Mutants of a nanobody against a MarR family regulator from Chromatiaceae

Target sequence: MKAIIEIAHAGRVFDAALADLAAGGNADYVLSFESAHTLFSDITPVRLDLLNALARLGPCRVEALAQAIRRSESSVQSDSRRLVELGLIERGDDGRLQVPFETLEIHMTLASAA

Starting nanobody, numbered sequentially like the target: QVQLQESGGGLVQAGGSLRLSCAASGHTSDIAIMGWFRQAPGKEREFVGAIIWSDGSTSYADSVKDRFTISRDNAKNTVYLEMNNLKPEDTAVYYCAARLSRRVGGVVIWGGIYWGQGTQVTVSS

Backbone model:
Amino acid sequence: MKAIIEIAHAGRVFDAALADLAAGGNADYVLSFESAHTLFSDITPVRLDLLNALARLGPCRVEALAQAIRRSESSVQSDSRRLVELGLIERGDDGRLQVPFETLEIHMTLASAA
Amino acid sequence: QVQLQESGGGLVQAGGSLRLSCAASGHTSDIAIMGWFRQAPGKEREFVGAIIWSDGSTSYADSVKDRFTISRDNAKNTVYLEMNNLKPEDTAVYYCAARLSRRVGGVVIWGGIYWGQGTQVTVSS
């Protein structure tokens, strides 16, 4: 399973999701951002590095993750909380965090000449 | 978690009409799109049509355009497929599908697709 991050203008977000449904019915997990600015303000390089580190480590608690990537527990908890809210990290009943995806793709369709 | 239950399938003569229902239960507040697919024997599942839950706008496959109508009842969390002027090639198992979304700040998050178990529609000539 993969996660897709895309940029979709307001008013077209549901059109894109409808097209994905129509194309085959086995849709990936998709995060639709309004702009590149909002995307990269939220999906920062530091958070992407955290996500990849957690994927390598496997299920672990915030404390172990922070130690492994040499960051403070408070900063890792803040980043991991946001990633959990976005569904890019899952928190189990035992409090362990894990990455539910094998790949993360960022899609941006460039404008074409009018 | 969302569960989908189709009903209303059956045997109908060519030229006839049939209405399918799909009732959603569970965490239905996140339903953003509901739609219908069908699968004839030996064929791949194909899109029939869908409705965007928030504004009621619909989209249909070309093969059923002008014969099929999708509607909804928000209070019952139910989507309907009205099939008119049915043809033998409409014979298939019809599946209800729901795609959930949620908003987290300025981000719309789309989960996977939930499927019903299907209801058989058979159109005899």
């Amino acid at each position: 399973m993969k996660a897709i991050i895309e940029i979709a203008h307001a008013g077209r977000v549901f059109d894109a999701a409808l097209a994905d449904l129509a194309a085959g019915g086995n849709a990936d997990y998709v995060l639709s951002f309004e702009s590149a600015h909002t995307l990269f303000s939220d999906i920062t390089p530091v958070r992407l590095d955290l996500l990849n580190a957690l994927a390598r480590l496997g299920p672990c608690r915030v404390e172990a993750l922070a130690q492994a990537i040499r960051r403070s527990e408070s900063s890792v908890q803040s980043d991991s909380r946001r990633l959990v809210e976005l569904g890019l990290i899952e928190r189990g009943d035992d409090g362990r965090l894990q990455v539910p995806f094998e790949t993360l793709e960022i899609h941006m369709t460039l404008a074409s000449a009018a | 978690q969302v569960q989908l239950q189709e009903s209303g399938g059956g045997l109908v003569q060519a030229g006839g009409s049939l209405r399918l229902s799909c009732a959603a239960s569970g965490h239905t507040s996140d339903i953003a799109i509901m739609g219908w697919f069908r699968q004839a024997p030996g064929k791949e599942r194909e899109f029939v049509g869908a409705i965007i839950w928030s504004d009621g706008s619909t989209s249909y496959a070309d093969s059923v355009k002008d014969r099929f109508t999708i509607s909804r009842d928000n209070a019952k969390n139910t989507v309907y497929l009205e099939m008119n002027n049915l043809k033998p090639e409409d014979t298939a198992v019809y599946y209800c599908a729901a795609r959930l979304s949620r908003r987290v700040g300025g981000v719309v998050i789309w989960g996977g697709i939930y499927w019903g178990q299907g209801t058989q529609v058979t159109v005899s000539s």

All structures and outcomes described here are unverified predictions from a structural model, not measurements.

The first mutant was V107F, in CDR3 of the starting design, which served as the reference. V107 lay against the target's L31, F33 and L86. Given V107F, the mutant was expected to fall far short of the reference in binding the target. The model could not place it on the target reliably, so no new contacts could be assigned. The hydrophobic site that held valine probably had no room for a phenyl ring.

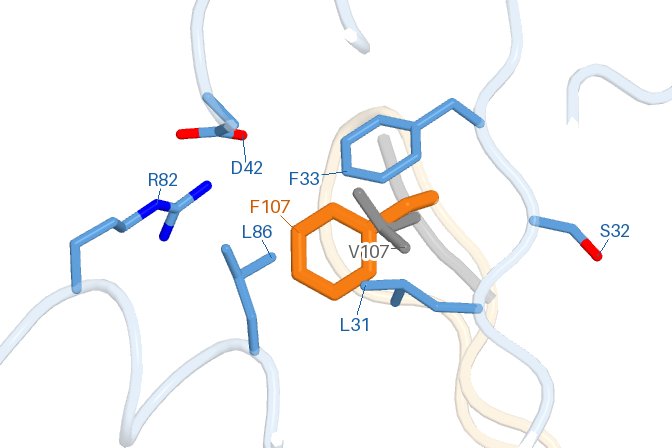
V107F near the target's L31, F33 and L86, with the old side chain in gray, the new one in orange and target residues in blue. Each close-up shows one of several predicted models, with close polar atoms joined by dashes; some don't hold up in repeat predictions, and the text doesn't count them.

I109Y changed a CDR3 isoleucine that rested on the target's Y29 and L86. With I109Y in place, the target was predicted to be engaged far worse than by the reference. No dependable complex emerged. Tyrosine is longer than isoleucine and ends in a hydroxyl, and either feature may have been unsuitable between these target side chains.

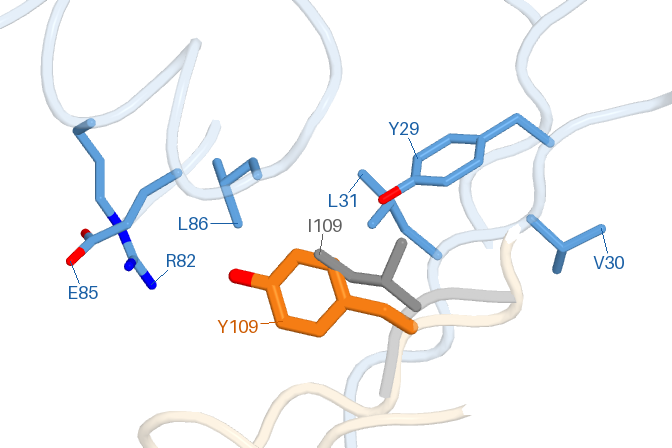
I109Y with the target's Y29, L31 and L86.

I113L moved the branch point of a CDR3 side chain that touched the target's L21, G25 and A27. Modeling suggested that, upon I113L, the binder retained about the same affinity. Leucine kept only the contact with target L21, and the binder's W115 came away from target G25. The lost contacts apparently mattered little, and the reference was unchanged.

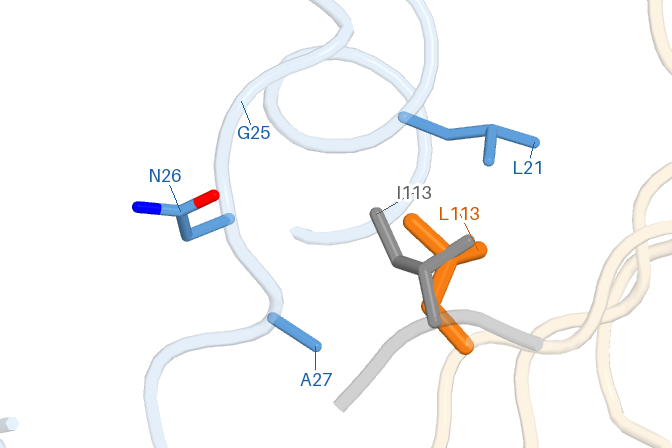
I113L with the target's L21, G25 and A27.

V108P altered a CDR3 residue that touched the target's V13 and shared a backbone hydrogen bond with the target's S32. The mutation was predicted to make the nanobody bind far worse. Its position on the target became uncertain. Proline has no amide hydrogen and restricts the backbone, so it probably disrupted the pairing of CDR3 with the target's strand.

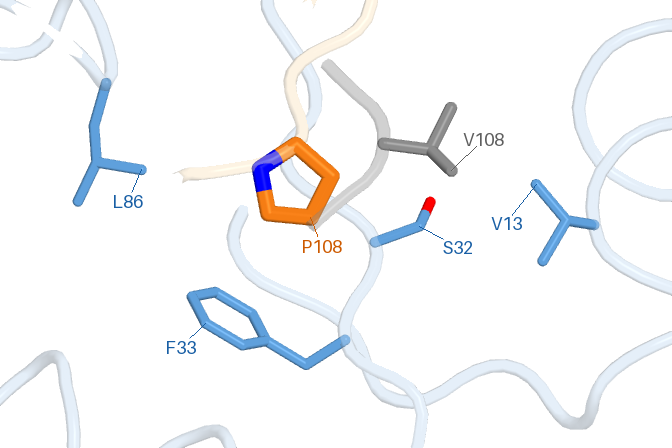
V108P laid onto the earlier design's pose, with the target's V13, S32 and F33.

V107K put a lysine in place of the valine that met the target's L31, F33 and L86. Binding was evaluated in the model for V107K, which hurt it severely. Again there was no trustworthy pose. Burying a charge among nonpolar residues is costly, and together with V107F this suggested a need for a side chain both small and hydrophobic.

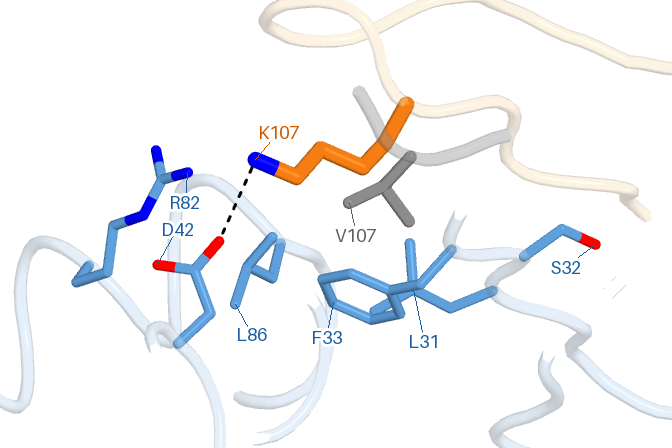
V107K with the target's L31, F33 and L86.

W110F shrank a CDR3 aromatic that contacted the target's V13, F14, A17 and V30, with a backbone hydrogen bond to that V30. For W110F, the model expected binding to rise. Phenylalanine preserved all of these interactions. In addition, the binder's A32 reached target F14, and the binder's I52 reached target D15 and L18. The smaller ring may have let CDR1 and CDR2 settle closer to the target's helix. This mutant became the reference.

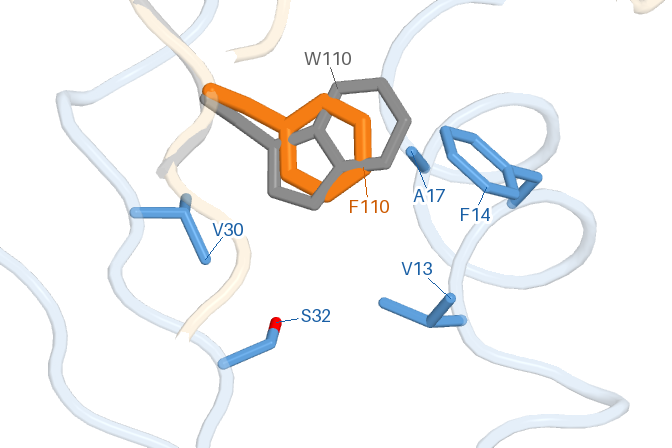
W110F with the target's V13, F14, A17 and V30.

G112T added a side chain to a CDR3 glycine that only grazed the target's A27. Given G112T, the mutant was expected to roughly equal the reference in binding. Threonine just brushed target D28. The binder's I33, F37 and R99 gained contacts with target F14, G24 and the A27 backbone, respectively, while those recently gained by binder A32 and I52 disappeared. The changes seemed to cancel, and the mutation was not kept.

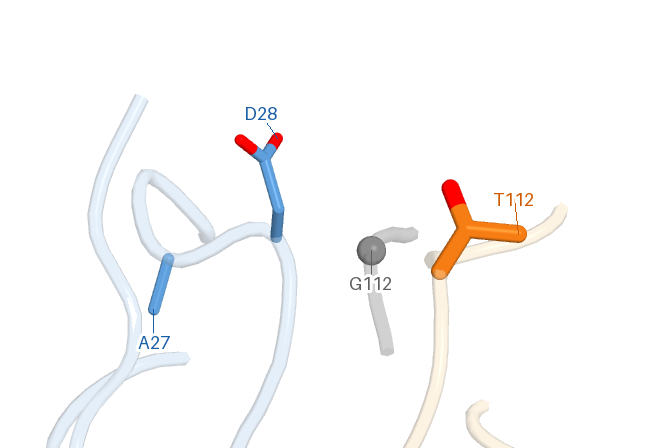
G112T with the target's A27 and D28.

G111S changed the neighboring CDR3 glycine, which lightly touched the target's A27, D28 and Y29. With G111S in place, the target was predicted to be engaged better than by the reference. Serine made firmer contact with target Y29. A small side chain may have filled space beside that ring while making the loop less flexible. The reference now carried W110F and G111S.

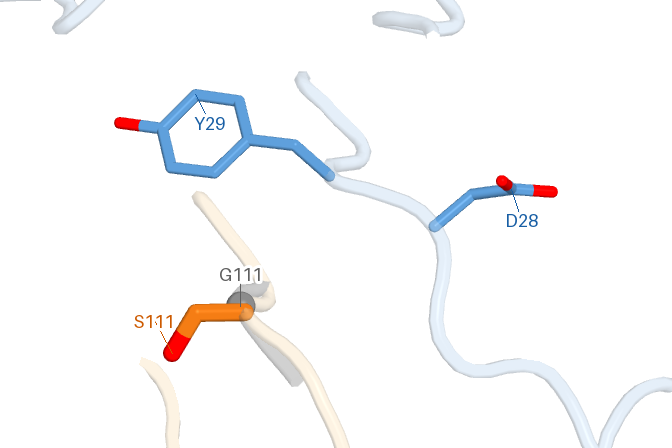
G111S with the target's D28 and Y29.

V108W enlarged the valine that lay on the target's V13 and paired with the target's S32 backbone. Modeling suggested that, upon V108W, affinity stayed about the same. Tryptophan kept both interactions and extended to target F14. The binder's R103 formed a salt bridge with target E34, and binder F37 and R99 gained contacts, but binder I52, F110 and S111 lost theirs with target D15, V30 and Y29, respectively. Unlike proline, tryptophan preserved the backbone pairing, which probably explained why it was tolerated. The reference stayed as it was.

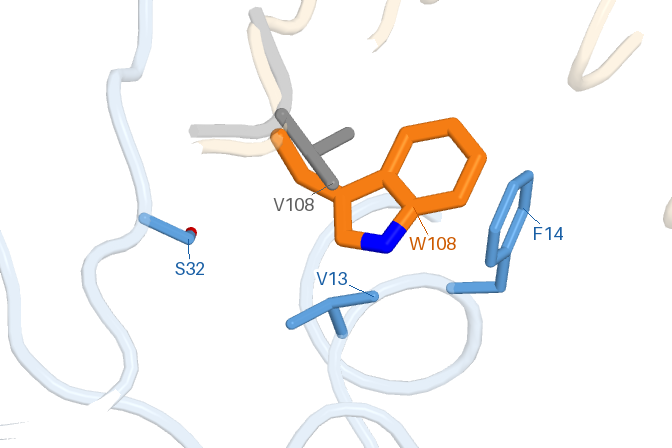
V108W with the target's V13, F14 and S32.

The next mutant combined D30R, V108W and G112T. The binder's D30, in CDR1, had no steady target contact, its V108 met target V13 and S32, and its G112 skimmed target A27 and D28. Together the mutations were predicted to make the nanobody bind better. R30 also made no lasting contact, W108 again added target F14, and T112 lay against target D28 and Y29. Among other shifts, the binder's A50 gained target L18, while its S111 lost target Y29. V108W and G112T had each been neutral alone, and D30R was never tried alone, so no single mutation could be credited. All three entered the reference.

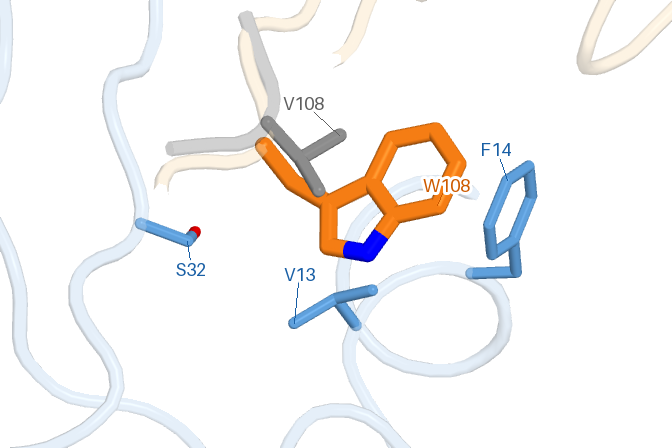
V108W in the combined mutant, with the target's V13, F14 and S32.

G106T replaced a CDR3 glycine that made only glancing contact with the target's S32 and E34. Binding was evaluated in the model for G106T, which neither helped nor hurt it. Threonine settled against target E34, while the binder's V107 lost target L31. This looked like an even exchange, and glycine was retained.

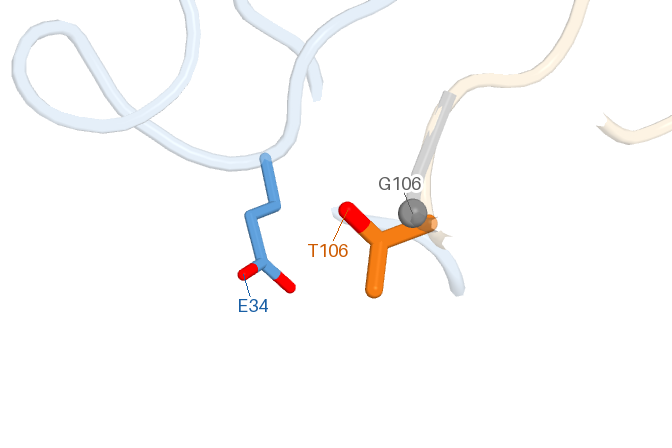
G106T with the target's E34.

F110W restored the original tryptophan where phenylalanine now touched the target's V13, F14 and A17 and paired with the target's V30 backbone. For F110W, the model expected binding to fall. Tryptophan added side-chain contact with target V30, and the binder's W115 regained target G25, but binder A32 and A50 lost target F14 and L18, respectively. This agreed with the earlier inference that the larger ring held CDR1 and CDR2 away from the helix. F110 stayed.

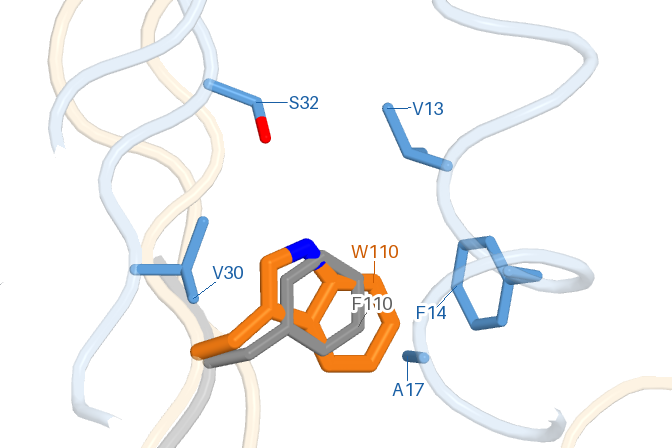
F110W with the target's V13, F14, A17 and V30.

I52W, V104F and I109W were introduced together. In CDR2, I52 contacted the target's F14 and L18. In CDR3, V104 lay at the fringe of the target's R82, E85 and L86, and I109 rested on the target's Y29, L31 and L86. Given these mutations, the mutant was expected to fall far short of the reference in binding. The model found no reliable arrangement for the complex. Crowding at binder position 109 would be consistent with I109Y, but any of the new aromatics could have been responsible.

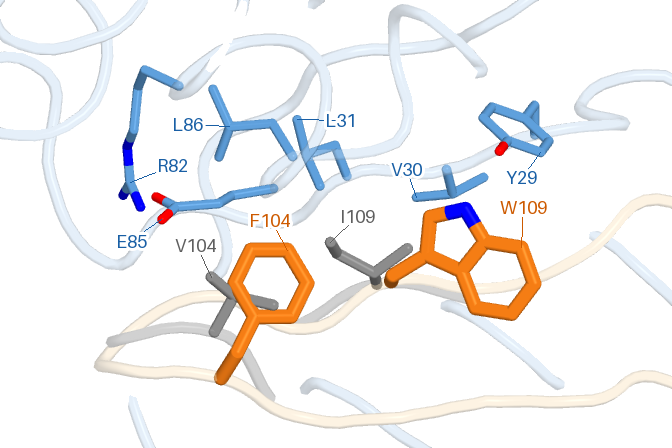
I109W and V104F with the target's Y29, L31, R82, E85 and L86.

I113V shortened the CDR3 isoleucine, which at this stage touched the target's L21, G25, N26 and A27. With I113V in place, the target was predicted to be engaged better than by the reference. Valine kept target L21 and A27, and the binder's W115 returned to target G25. Since leucine had brought no gain in an earlier background, the benefit may have come from a shorter side chain that let the framework approach the target's loop. I113V was carried forward.

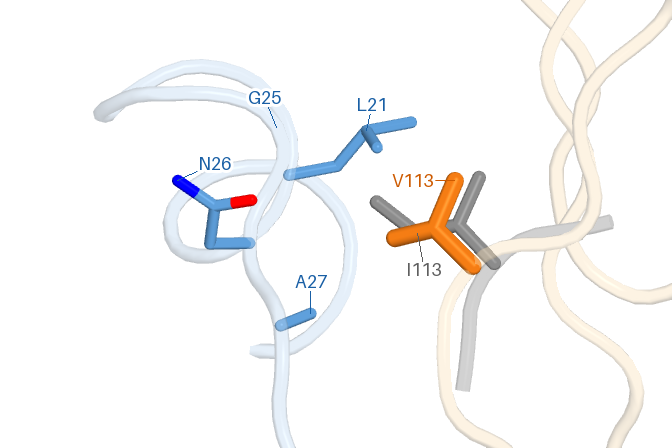
I113V with the target's L21, G25, N26 and A27.

F110V removed the ring that lay on the target's V13, F14 and A17, at the residue paired with the target's V30 backbone. Modeling suggested that, upon F110V, the binder retained its affinity. Valine kept only the backbone hydrogen bond, while the binder's V107 gained target L86 and its W108 gained target A10. The ring thus seemed dispensable in this background, perhaps because its neighbors compensated. The reference kept phenylalanine.

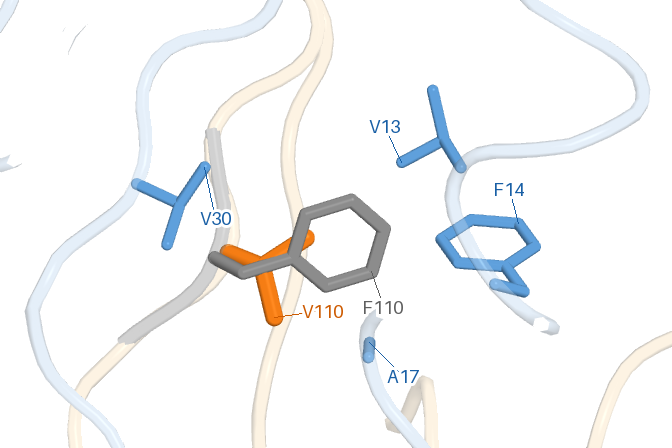
F110V with the target's V13, F14, A17 and V30.

I33S placed a small polar residue in CDR1, where isoleucine sat against the target's A17 and L18. The mutation was predicted to make the nanobody bind far worse. Serine scarcely reached target A17 and L21, and the binder's A50 lost target L18. The likely cause was a gap, lined by a hydroxyl, against the nonpolar face of the helix.

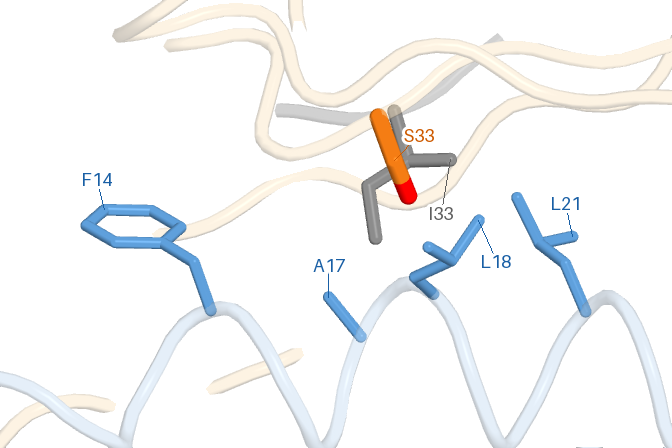
I33S with the target's A17, L18 and L21.

I33M exchanged the same isoleucine, on the target's A17 and L18, for a longer, unbranched side chain. Binding was evaluated in the model for I33M, which left it about the same. Methionine kept both contacts and added target L21. Set beside I33S, this suggested that nonpolar bulk mattered here more than exact shape. Isoleucine remained in the reference.

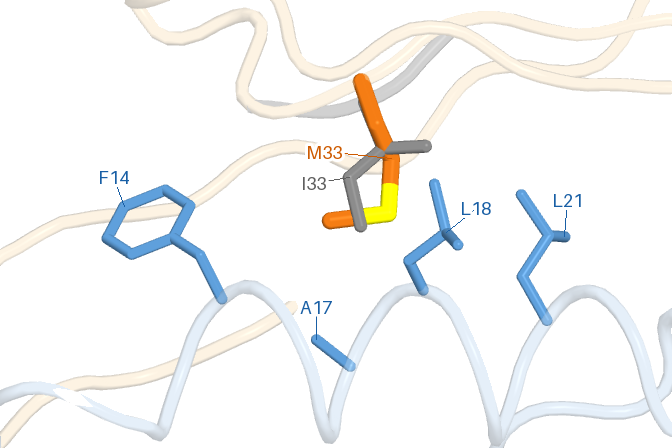
I33M with the target's A17, L18 and L21.

R99K changed a CDR3 arginine that hydrogen-bonded to the backbone of the target's A17 and D28 and leaned on the target's A27. For R99K, the model expected binding to fall. Lysine kept only the bond to target D28, and the binder's A50 and V113 lost target L18 and L21, respectively. The charge was unchanged, so arginine's advantage probably lay in its broad guanidinium group, which could bridge the target's helix and loop. R99 was retained.

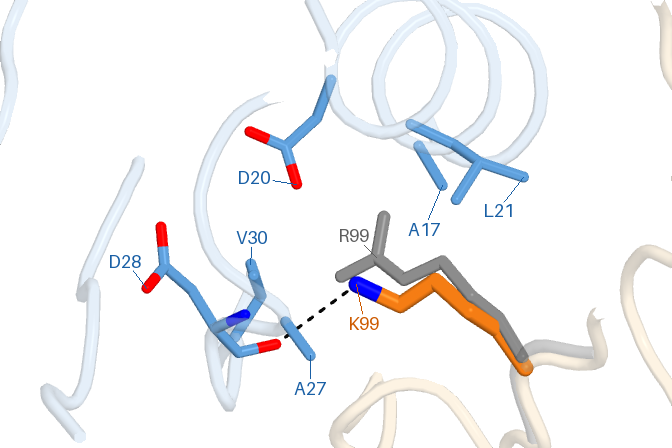
R99K with the target's A17, A27 and D28.

The best design carried D30R, V108W, W110F, G111S, G112T and I113V. It was predicted to bind far better than the starting nanobody, and its interface was modeled with confidence.

Final sequence: QVQLQESGGGLVQAGGSLRLSCAASGHTSRIAIMGWFRQAPGKEREFVGAIIWSDGSTSYADSVKDRFTISRDNAKNTVYLEMNNLKPEDTAVYYCAARLSRRVGGVWIFSTVYWGQGTQVTVSS

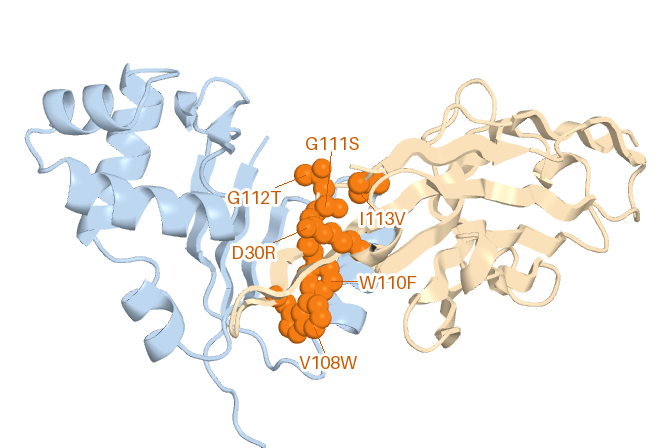
The final complex, with the target in pale blue, the binder in pale orange and side chains that differ from the start as orange spheres.

The predictions favored a binder whose CDR3 paired with the target's strand, through backbone hydrogen bonds from binder positions 108 and 110 to target S32 and V30. Beside these, compact aliphatic residues were preferred: binder V107 against target L31 and F33, and binder I109 against target Y29 and L86. Binder position 108 accepted valine or tryptophan, and position 110 phenylalanine or valine. At the target's loop, the model favored serine over glycine at binder position 111 and valine over isoleucine at 113, and it accommodated threonine at 112.

On the target's helix, the predictions favored nonpolar cover for F14, A17, L18 and L21, with isoleucine or methionine at binder position 33, supported by binder A32, F37, A50 and I52. Arginine at binder position 99 tied that helix to the target's loop. The changes to avoid, according to the model, were serine at binder position 33, lysine at 99, phenylalanine or lysine at 107, proline at 108, tyrosine and probably other large aromatics at 109, and tryptophan at 110.